Target, a flavin reductase (NADH) from Alphaproteobacteria: MAEGGPTLSSPLQTGFRSAMRRLSSAVGVVTAHSPQGAVGMAATSITSLTMDPPTLLLCVNRSNSFHARMAQDELFAVNLLSDHQRDISIAFGGAMRHEDRFTVGRWGEDDHGLPWLEEAQANLTCRVAKLVPYGTHTVVIAGIEAVRVAETISPLIYQDGSYL

Starting binder, a 120-residue nanobody: QVQLVESGGGMVQPGGSLRLSCAASGFTFSDYSMSWVRRAPGKGPEWVSTINYDGSKTSYADSVKGRFTISRDNAKNTLYLQMNSLKPEDTALYYCATEEEPFSEIETHWGQGTQVTVSS

Computed backbone of the complex, before any changes:
């Protein structure tokens, strides 16, 4: 199986892709610190898990350099994008090298200095509680330590292979 | 191996037209949505337009609505961008790209780009 991008698909893979296209997903950018500065990636796998305590999960490809930041008790941020922030999704989805991504968009910080995207629908500071590796990906379960939300709901949505 | 090869760029005066093409190979083209993305000198990427896998849905950046038309021919594995009423601010390197997201993160595969220059 190729490491990423388009591939020649089996019939089951084609069917699965078709099934998943029916789901609408909010687009987020997950951000963290590394010894070399801020890092981040675009993601659509962000899912609430439980309220007791407030917890989310996301899935991170083991080949993505962001994966190195996902370790027990490490902090990261989830930035849910606003509908006018498609260019940020593009930059963090591979159009720019990791070190250049933060030149797109306006970035503030949380109390720990983690990048928080300005004008995002929501910013959540998360702490890794559990990592579950599976095949090409790791499921990252993280507790929520801080939240900021926009005044109005106007999210960037991805469905059926396109942004809405 | 996935290949995306853009063509059709060039120099044109303001108000002119160009048609860009992107030839795709090495993957099942008709399974994937396709986009045009541009990068002006000294600027980050700017999404231009997206067309879904069968061509039934299209979308455009506000800066190009009414002037640009995205289309695809799945029988020929080719993506197109018709650009009319070109302006100097449309000057950029134009890439075709595929974005597909059943895998938890947005993955993008790019061509090499074709240069569009709009100047008088």
């Amino acid at each position: 199986m190729a490491e990423g991008g388009p591939t020649l698909s089996s019939p089951l893979q084609t069917g699965f892709r078709s099934a998943m296209r029916r789901l609408s997903s909010a687009v987020g950018v997950v951000t963290a610190h590394s010894p070399q500065g801020a890092v981040g990636m675009a993601a659509t796998s962000i899912t609430s898990l439980t309220m007791d305590p407030p917890t989310l999960l996301l899935c991170v490809n083991r080949s993505n350099s962001f994966h190195a930041r996902m370790a027990q008790d490490e902090l990261f941020a989830v930035n849910l994008l606003s509908d006018h922030q498609r260019d940020i999704s593009i930059a963090f989805g591979g159009a720019m090298r990791h070190e250049d991504r933060f030149t797109v968009g306006r970035w503030g910080e949380d109390d720990h200095g983690l990048p928080w995207l300005e004008e995002a629908q929501a910013n959540l500071t998360c702490r890794v509680a559990k990592l579950v590796p599976y095949g090409t990906h790791t499921v990252v379960i993280a507790g929520i330590e801080a939240v900021r939300v926009a005044e109005t709901i106007s999210p960037l949505i991805y469905q059926d292979g396109s942004y809405l | 191996q996935v290949q995306l090869v853009e063509s059709g760029g060039g120099m044109v005066q303001p108000g002119g037209s160009l048609r860009l093409s992107c030839a795709a190979s090495g993957f099942t083209f008709s399974d994937y949505s396709m986009s045009w993305v541009r990068r002006a000198p000294g600027k980050g990427p700017e999404w231009v337009s997206t067309i879904n896998y069968d061509g039934s849905k299209t979308s455009y950046a506000d800066s190009v609505k009414g002037r640009f038309t995205i289309s695809r021919d799945n029988a020929k594995n080719t993506l197109y961008l018709q650009m009319n009423s070109l302006k100097p601010e449309d000057t950029a390197l134009y890439y075709c790209a595929t974005e597909e997201e059943p895998f938890s993160e947005i993955e993008t595969h790019w061509g090499q780009g074709t240069q569009v220059t709009v100047s008088s």

The site spans a target helix bearing F16, R17, M20 and R21, a patch around T44, S45 and H137, the Y158–Y163 loop, and a largely nonpolar stretch from I90 to M96. The binder's CDR1 meets the arginines, CDR3 reaches toward T44, and the framework covers I90. Numbering is sequential along each chain, with no antibody scheme.

All structures and binding outcomes here are computed, not measured. Each design makes changes to the incumbent, the best binder so far.

## Design 1

Do D31E and Y32I make the binder–target association less stable?

Prediction: No, stability is about the same, so the incumbent stays. E31 preserves the salt bridge to target R17 and adds a hydrogen bond to target S9. I32 still rests against R17 but cannot hydrogen-bond to it, and leaves target P6. Gains and losses may cancel.

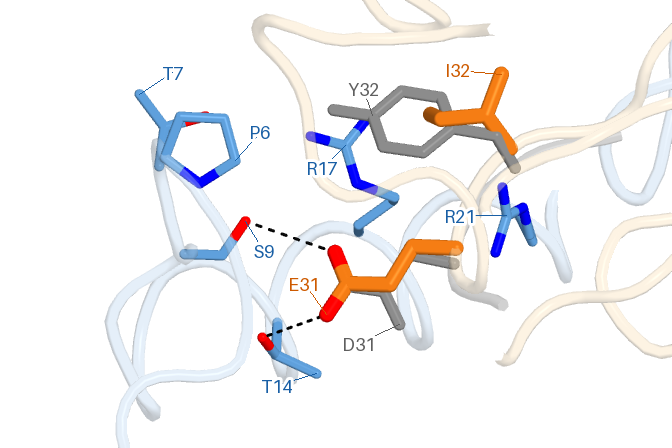
D31E and Y32I near target S9, T14 and R17, with old side chains gray, new ones orange and target residues blue. These views use one predicted model apiece and draw its polar contacts as dashes; a bond that most other predictions lack is treated as absent in the text.

## Design 2

What do S59T and F103M do to target engagement?

Prediction: Probably no change, and neither is kept. Position 59 gives up a marginal contact with target Y163. M103 lies against target F16 and M20, where F103 only grazes target R17, but this added nonpolar contact brings no evident benefit.

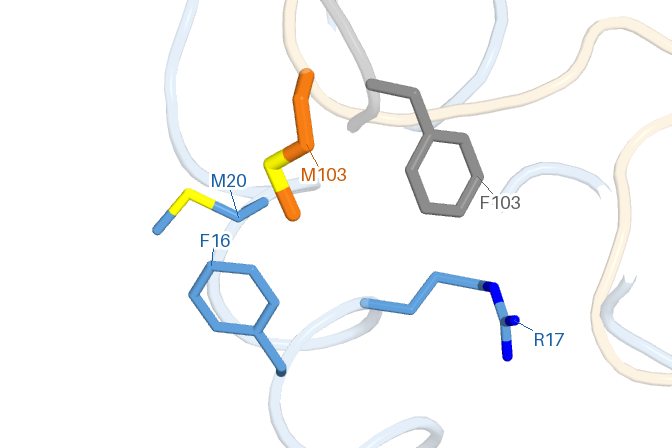
F103M beside target F16, R17 and M20.

## Design 3

Is the design with E99A and P102V a downgrade from the incumbent?

Prediction: No, an upgrade, and both changes carry forward. A99 keeps the backbone hydrogen bond to target Y158. P102 brushes target R17 and M20, whereas V102 has no consistent partner here. The contacts do not explain the gain.

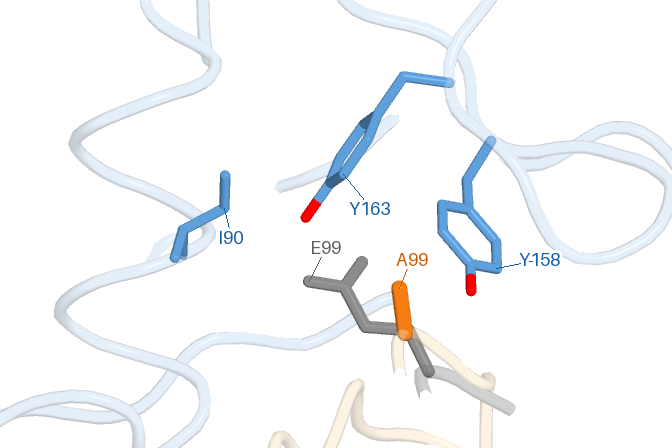
E99A with target I90, Y158 and Y163.

## Design 4

Are T28Y and Y53D harmful or helpful?

Prediction: Harmful, apparently, and both are dropped. The binder cannot be placed reliably. In the incumbent, T28 has no lasting contact and Y53 leans on target R21. Losing that ring against arginine may matter, as may the added bulk at 28.

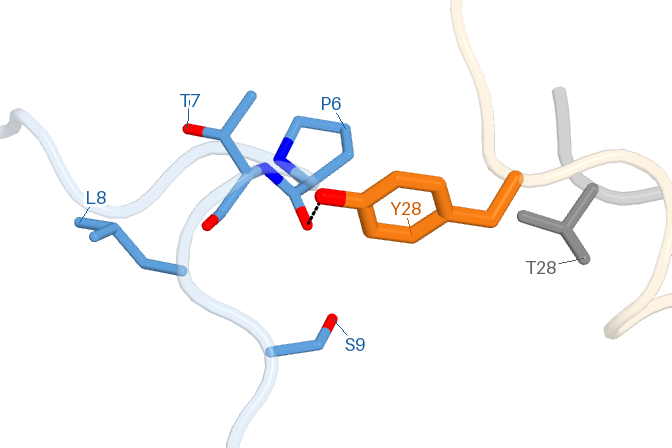
T28Y near target P6, T7, L8 and S9.

## Design 5

Do D31Y and Y32S improve on the incumbent?

Prediction: No, a step backward. Tyrosine cannot reproduce D31's salt bridge to target R17, and serine removes a ring that skims target P6 and R21. With the new binding geometry uncertain, neither change can be singled out.

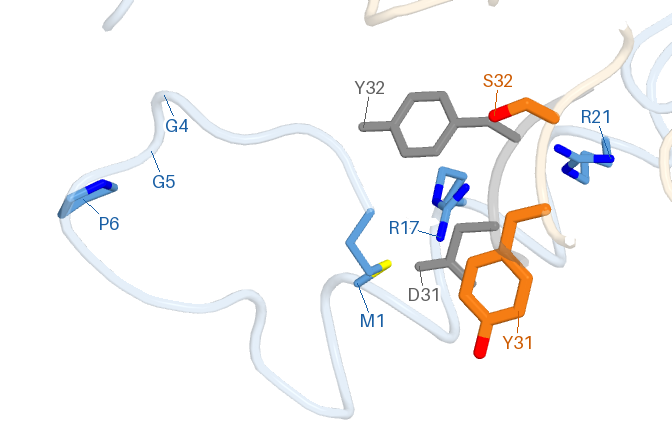
D31Y and Y32S near target P6, R17 and R21.

## Design 6

With F103G and I106L, is binding better, worse or the same?

Prediction: Better, and this becomes the incumbent. G103 gives up the ring's contact with target F16 and M20, which binder V102 now covers. L106 retains target T44, Y158 and Y163, and trades target V27 for packing and a backbone hydrogen bond with target A42. Binder E101 gains a salt bridge to target R21. Together, the changes may let CDR3 settle more comfortably.

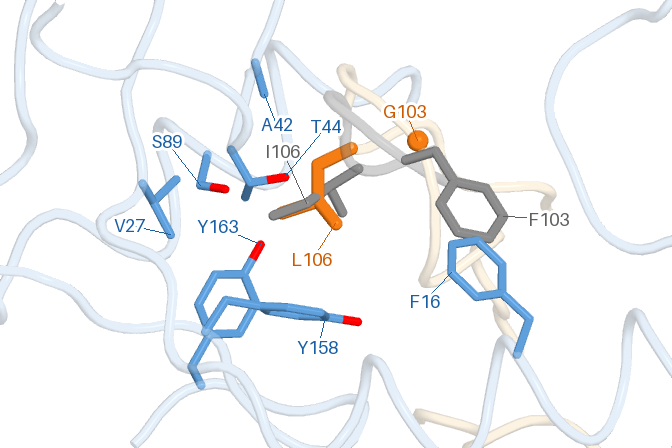
F103G and I106L among target F16, A42, T44, Y158 and Y163.

## Design 7

Do Y53L and S104Q destabilize the association?

Prediction: Yes, it becomes less stable. L53 still contacts target R21. Q104 stays against target S45 and C59 but loses serine's hydrogen bonds to target T44, C59 and H137, and binder E101 loses its salt bridge. Glutamine may be too long for this spot.

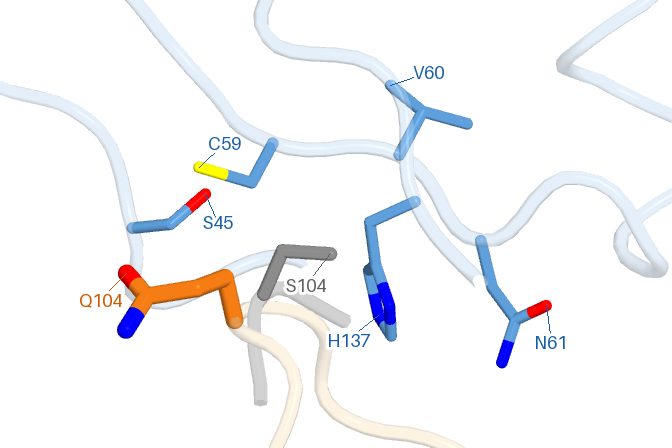
S104Q beside target S45, C59 and H137.

## Design 8

How do D31Y and T50Q affect target engagement?

Prediction: Probably no change, so the incumbent stands. Y31 keeps the backbone hydrogen bond to target R21 but loses the links to target S9, T14 and R17. Q50 stays against target S162 and adds a hydrogen bond to the backbone of target Y163. Either this compensates, or D31's side-chain contacts matter little.

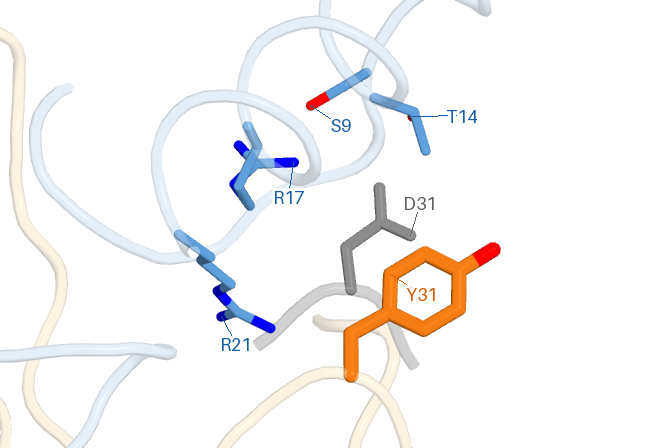
D31Y with target S9, T14, R17 and R21.

## Design 9

Should G26V with S33Q be considered a downgrade?

Prediction: Yes, a downgrade. V26 loses glancing contacts with target T7 and L8. Where S33 simply rests on target G161, Q33 hydrogen-bonds to the target backbone at G161 and Y163. However, the binder shifts and CDR1 loses its bonds to target S9 and T14, perhaps the price of accommodating a longer side chain.

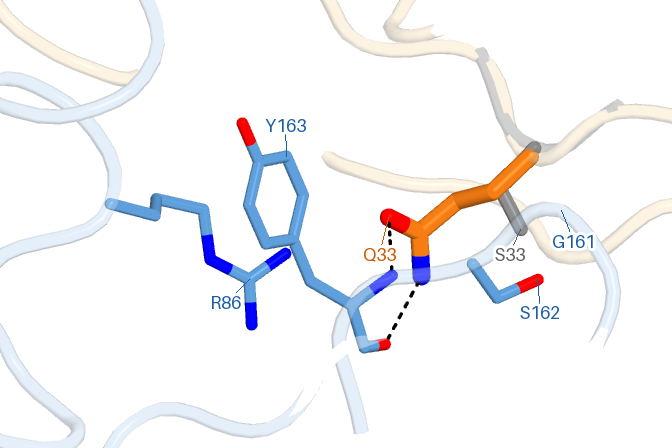
S33Q near target G161, S162 and Y163, with the old binder laid onto the new pose.

## Design 10

Do D31Y and S104Y harm or help?

Prediction: They apparently do great harm, and no dependable arrangement emerges. Since D31Y is tolerated in design 8, suspicion falls on Y104. A ring probably cannot fit where serine nestles among target T44, S45, C59 and H137.

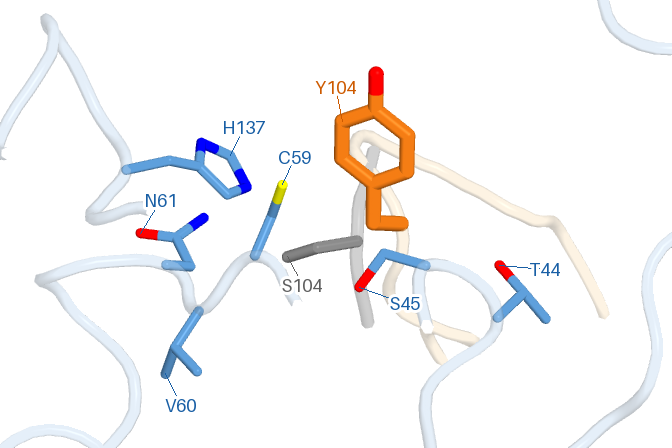
S104Y among target T44, S45, C59 and H137.

## Design 11

Are S33D and V102L an improvement on the incumbent?

Prediction: No, a large step backward, with the binder's placement unresolved. In the incumbent, S33 touches target G161 and V102 sits against target F16, R17 and M20. Aspartate might be repelled by nearby target D160, or leucine might crowd the helix.

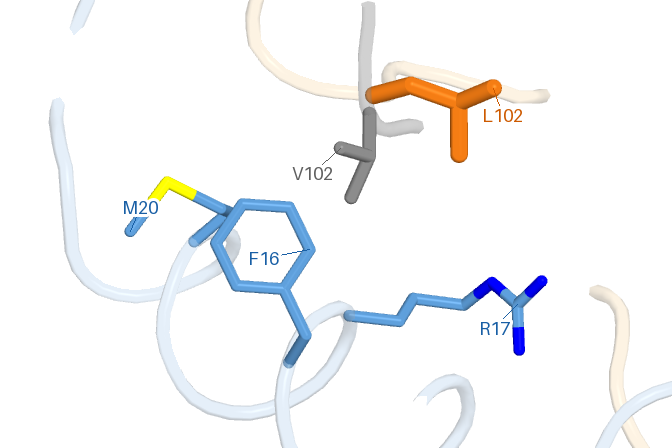
V102L beside target F16, R17 and M20.

## Design 12

Is binding better, worse or the same with Y32N and S33A?

Prediction: Worse. A33 maintains the contact with target G161, but N32 merely grazes target R21, giving up tyrosine's packing on target P6 and R17 and its hydrogen bonds to target T7 and R17. Binder D31 also loses its salt bridge. Alongside designs 1 and 5, this suggests that position 32 needs some nonpolar bulk.

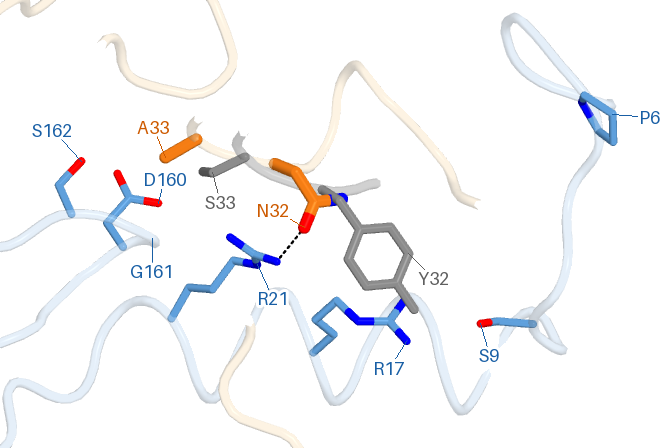
Y32N and S33A near target P6, R17, R21 and G161.

## Design 13

Do S104G and E107Y make the association less stable?

Prediction: No, it becomes far more stable, and both changes carry forward. G104 relinquishes target S45, C59 and H137 but hydrogen-bonds to target T44 through its backbone. E107 hardly reaches the target, whereas Y107 lies against target I90 and hydrogen-bonds to target Y163. A ring with a polar tip suits that pair, and glycine may ease the loop's fit, though the contributions cannot be separated. The gain comes despite losing binder D31's salt bridge.

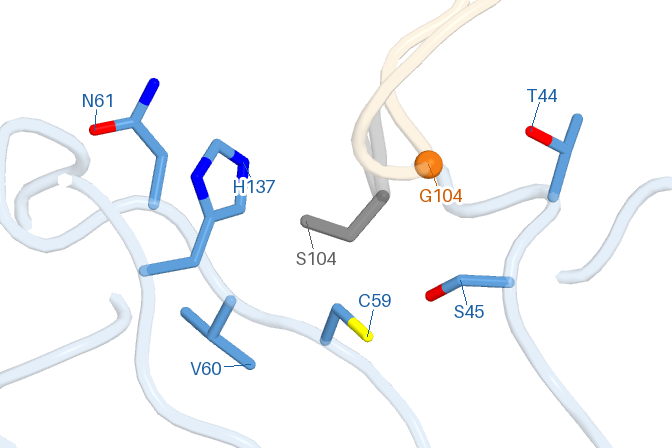
S104G with target T44, S45, C59 and H137.

## Design 14

What follows for target engagement from L106I and Y107E?

Prediction: Probably weaker engagement. I106 keeps most of leucine's neighbors but loses target A42 and the backbone hydrogen bond to target Y158. E107 forfeits the contacts with target I90 and Y163. Since G104 remains, at least one of L106 and Y107 appears to contribute.

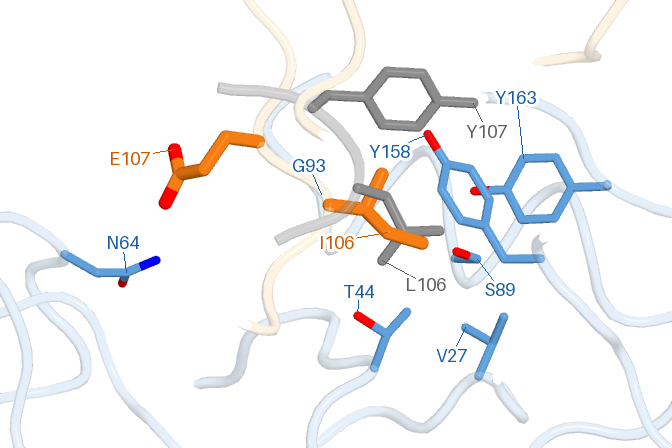
L106I and Y107E among target V27, T44, Y158 and Y163.

## Design 15

Do Y53S and G103Y amount to a downgrade?

Prediction: Yes, a large one. S53 no longer reaches target R21. Y103 keeps the backbone hydrogen bond to target H137 and adds packing there, but the binder moves, losing contacts with target S9, R17 and M96. Bulk at 103 may displace it, and the missing ring at 53 may add to the cost.

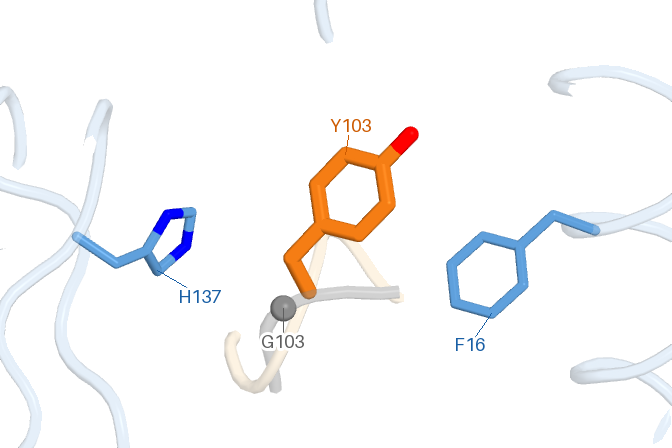
G103Y beside target F16 and H137.

## Design 16

Is the pairing of S33A and V102K harmful or helpful?

Prediction: Very harmful, apparently. Position 33 makes only faint contact either way. K102 abandons valine's place against target F16 and M20, just brushing target H137, and the binder shifts. A long, charged side chain probably suits this nonpolar patch poorly.

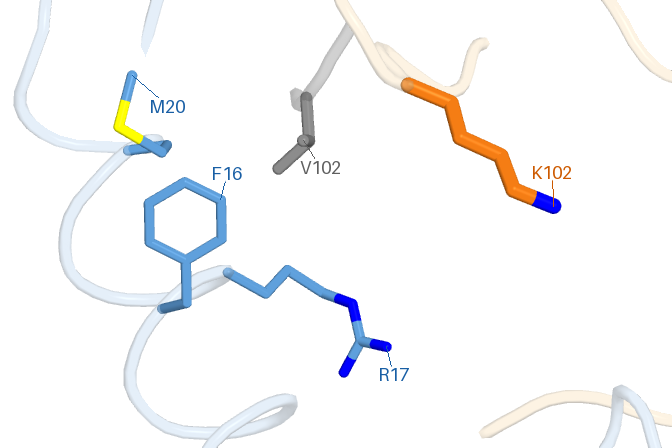
V102K near target F16, R17 and M20.

## Design 17

Do A99E and G103F improve on the incumbent?

Prediction: No, a large step backward. E99 presses against target Y158 and Y163, where alanine makes little contact, and F103 adds target F16 while keeping its backbone bond to target H137. Yet the binder is displaced, shedding contacts with target S9, R17 and M96. The resemblance to design 15 suggests that a ring at 103 is unwelcome.

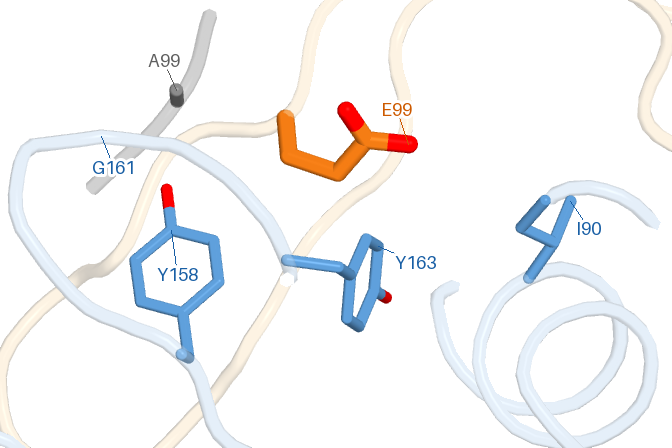
A99E with target I90, Y158, G161 and Y163.

## What the target favors

The best is design 13, which carries E99A, P102V, F103G, S104G, I106L and E107Y, all in CDR3. It is predicted to bind far better than the start, with a confidently modelled interface.

Final sequence: QVQLVESGGGMVQPGGSLRLSCAASGFTFSDYSMSWVRRAPGKGPEWVSTINYDGSKTSYADSVKGRFTISRDNAKNTLYLQMNSLKPEDTALYYCATAEEVGGELYTHWGQGTQVTVSS

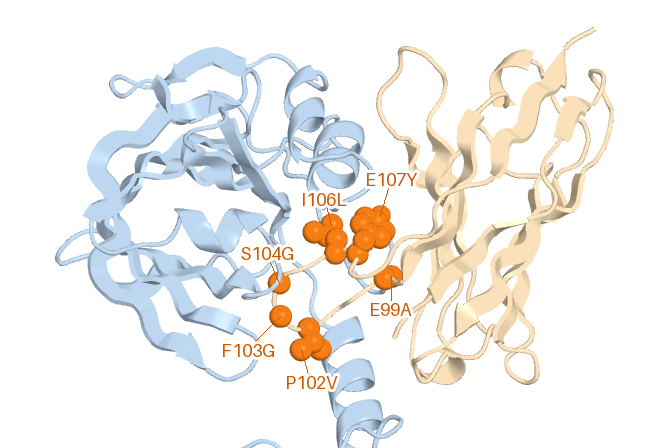
The whole final complex, with the target pale blue, the binder pale orange and side chains that differ from the start as orange spheres.

Because changes come in pairs, preferences at single positions are inferences. The predictions favor a CDR3 with compact, nonpolar valine at 102 against target F16 and M20, then glycines at 103 and 104, whose backbones bond to target H137 and T44. They favor leucine at 106 among target V27, A42, T44, Y158 and Y163, and tyrosine at 107 spanning target I90 and Y163. Alanine suffices at 99.

Around this core, the favored design keeps binder Y32 and E100 against target R17, and binder Y53 against target R21. Framework P45 and W110 cover the target's I90–M96 stretch, while the salt bridge from binder D31 appears dispensable.

The predictions disfavor large side chains at 104, rings at 103, lysine and possibly leucine at 102, small polar residues at 32, and glutamine or aspartate at 33. Every design replacing Y53 also fares worse. Above all, they discourage gaining a local contact at the cost of shifting the whole binder.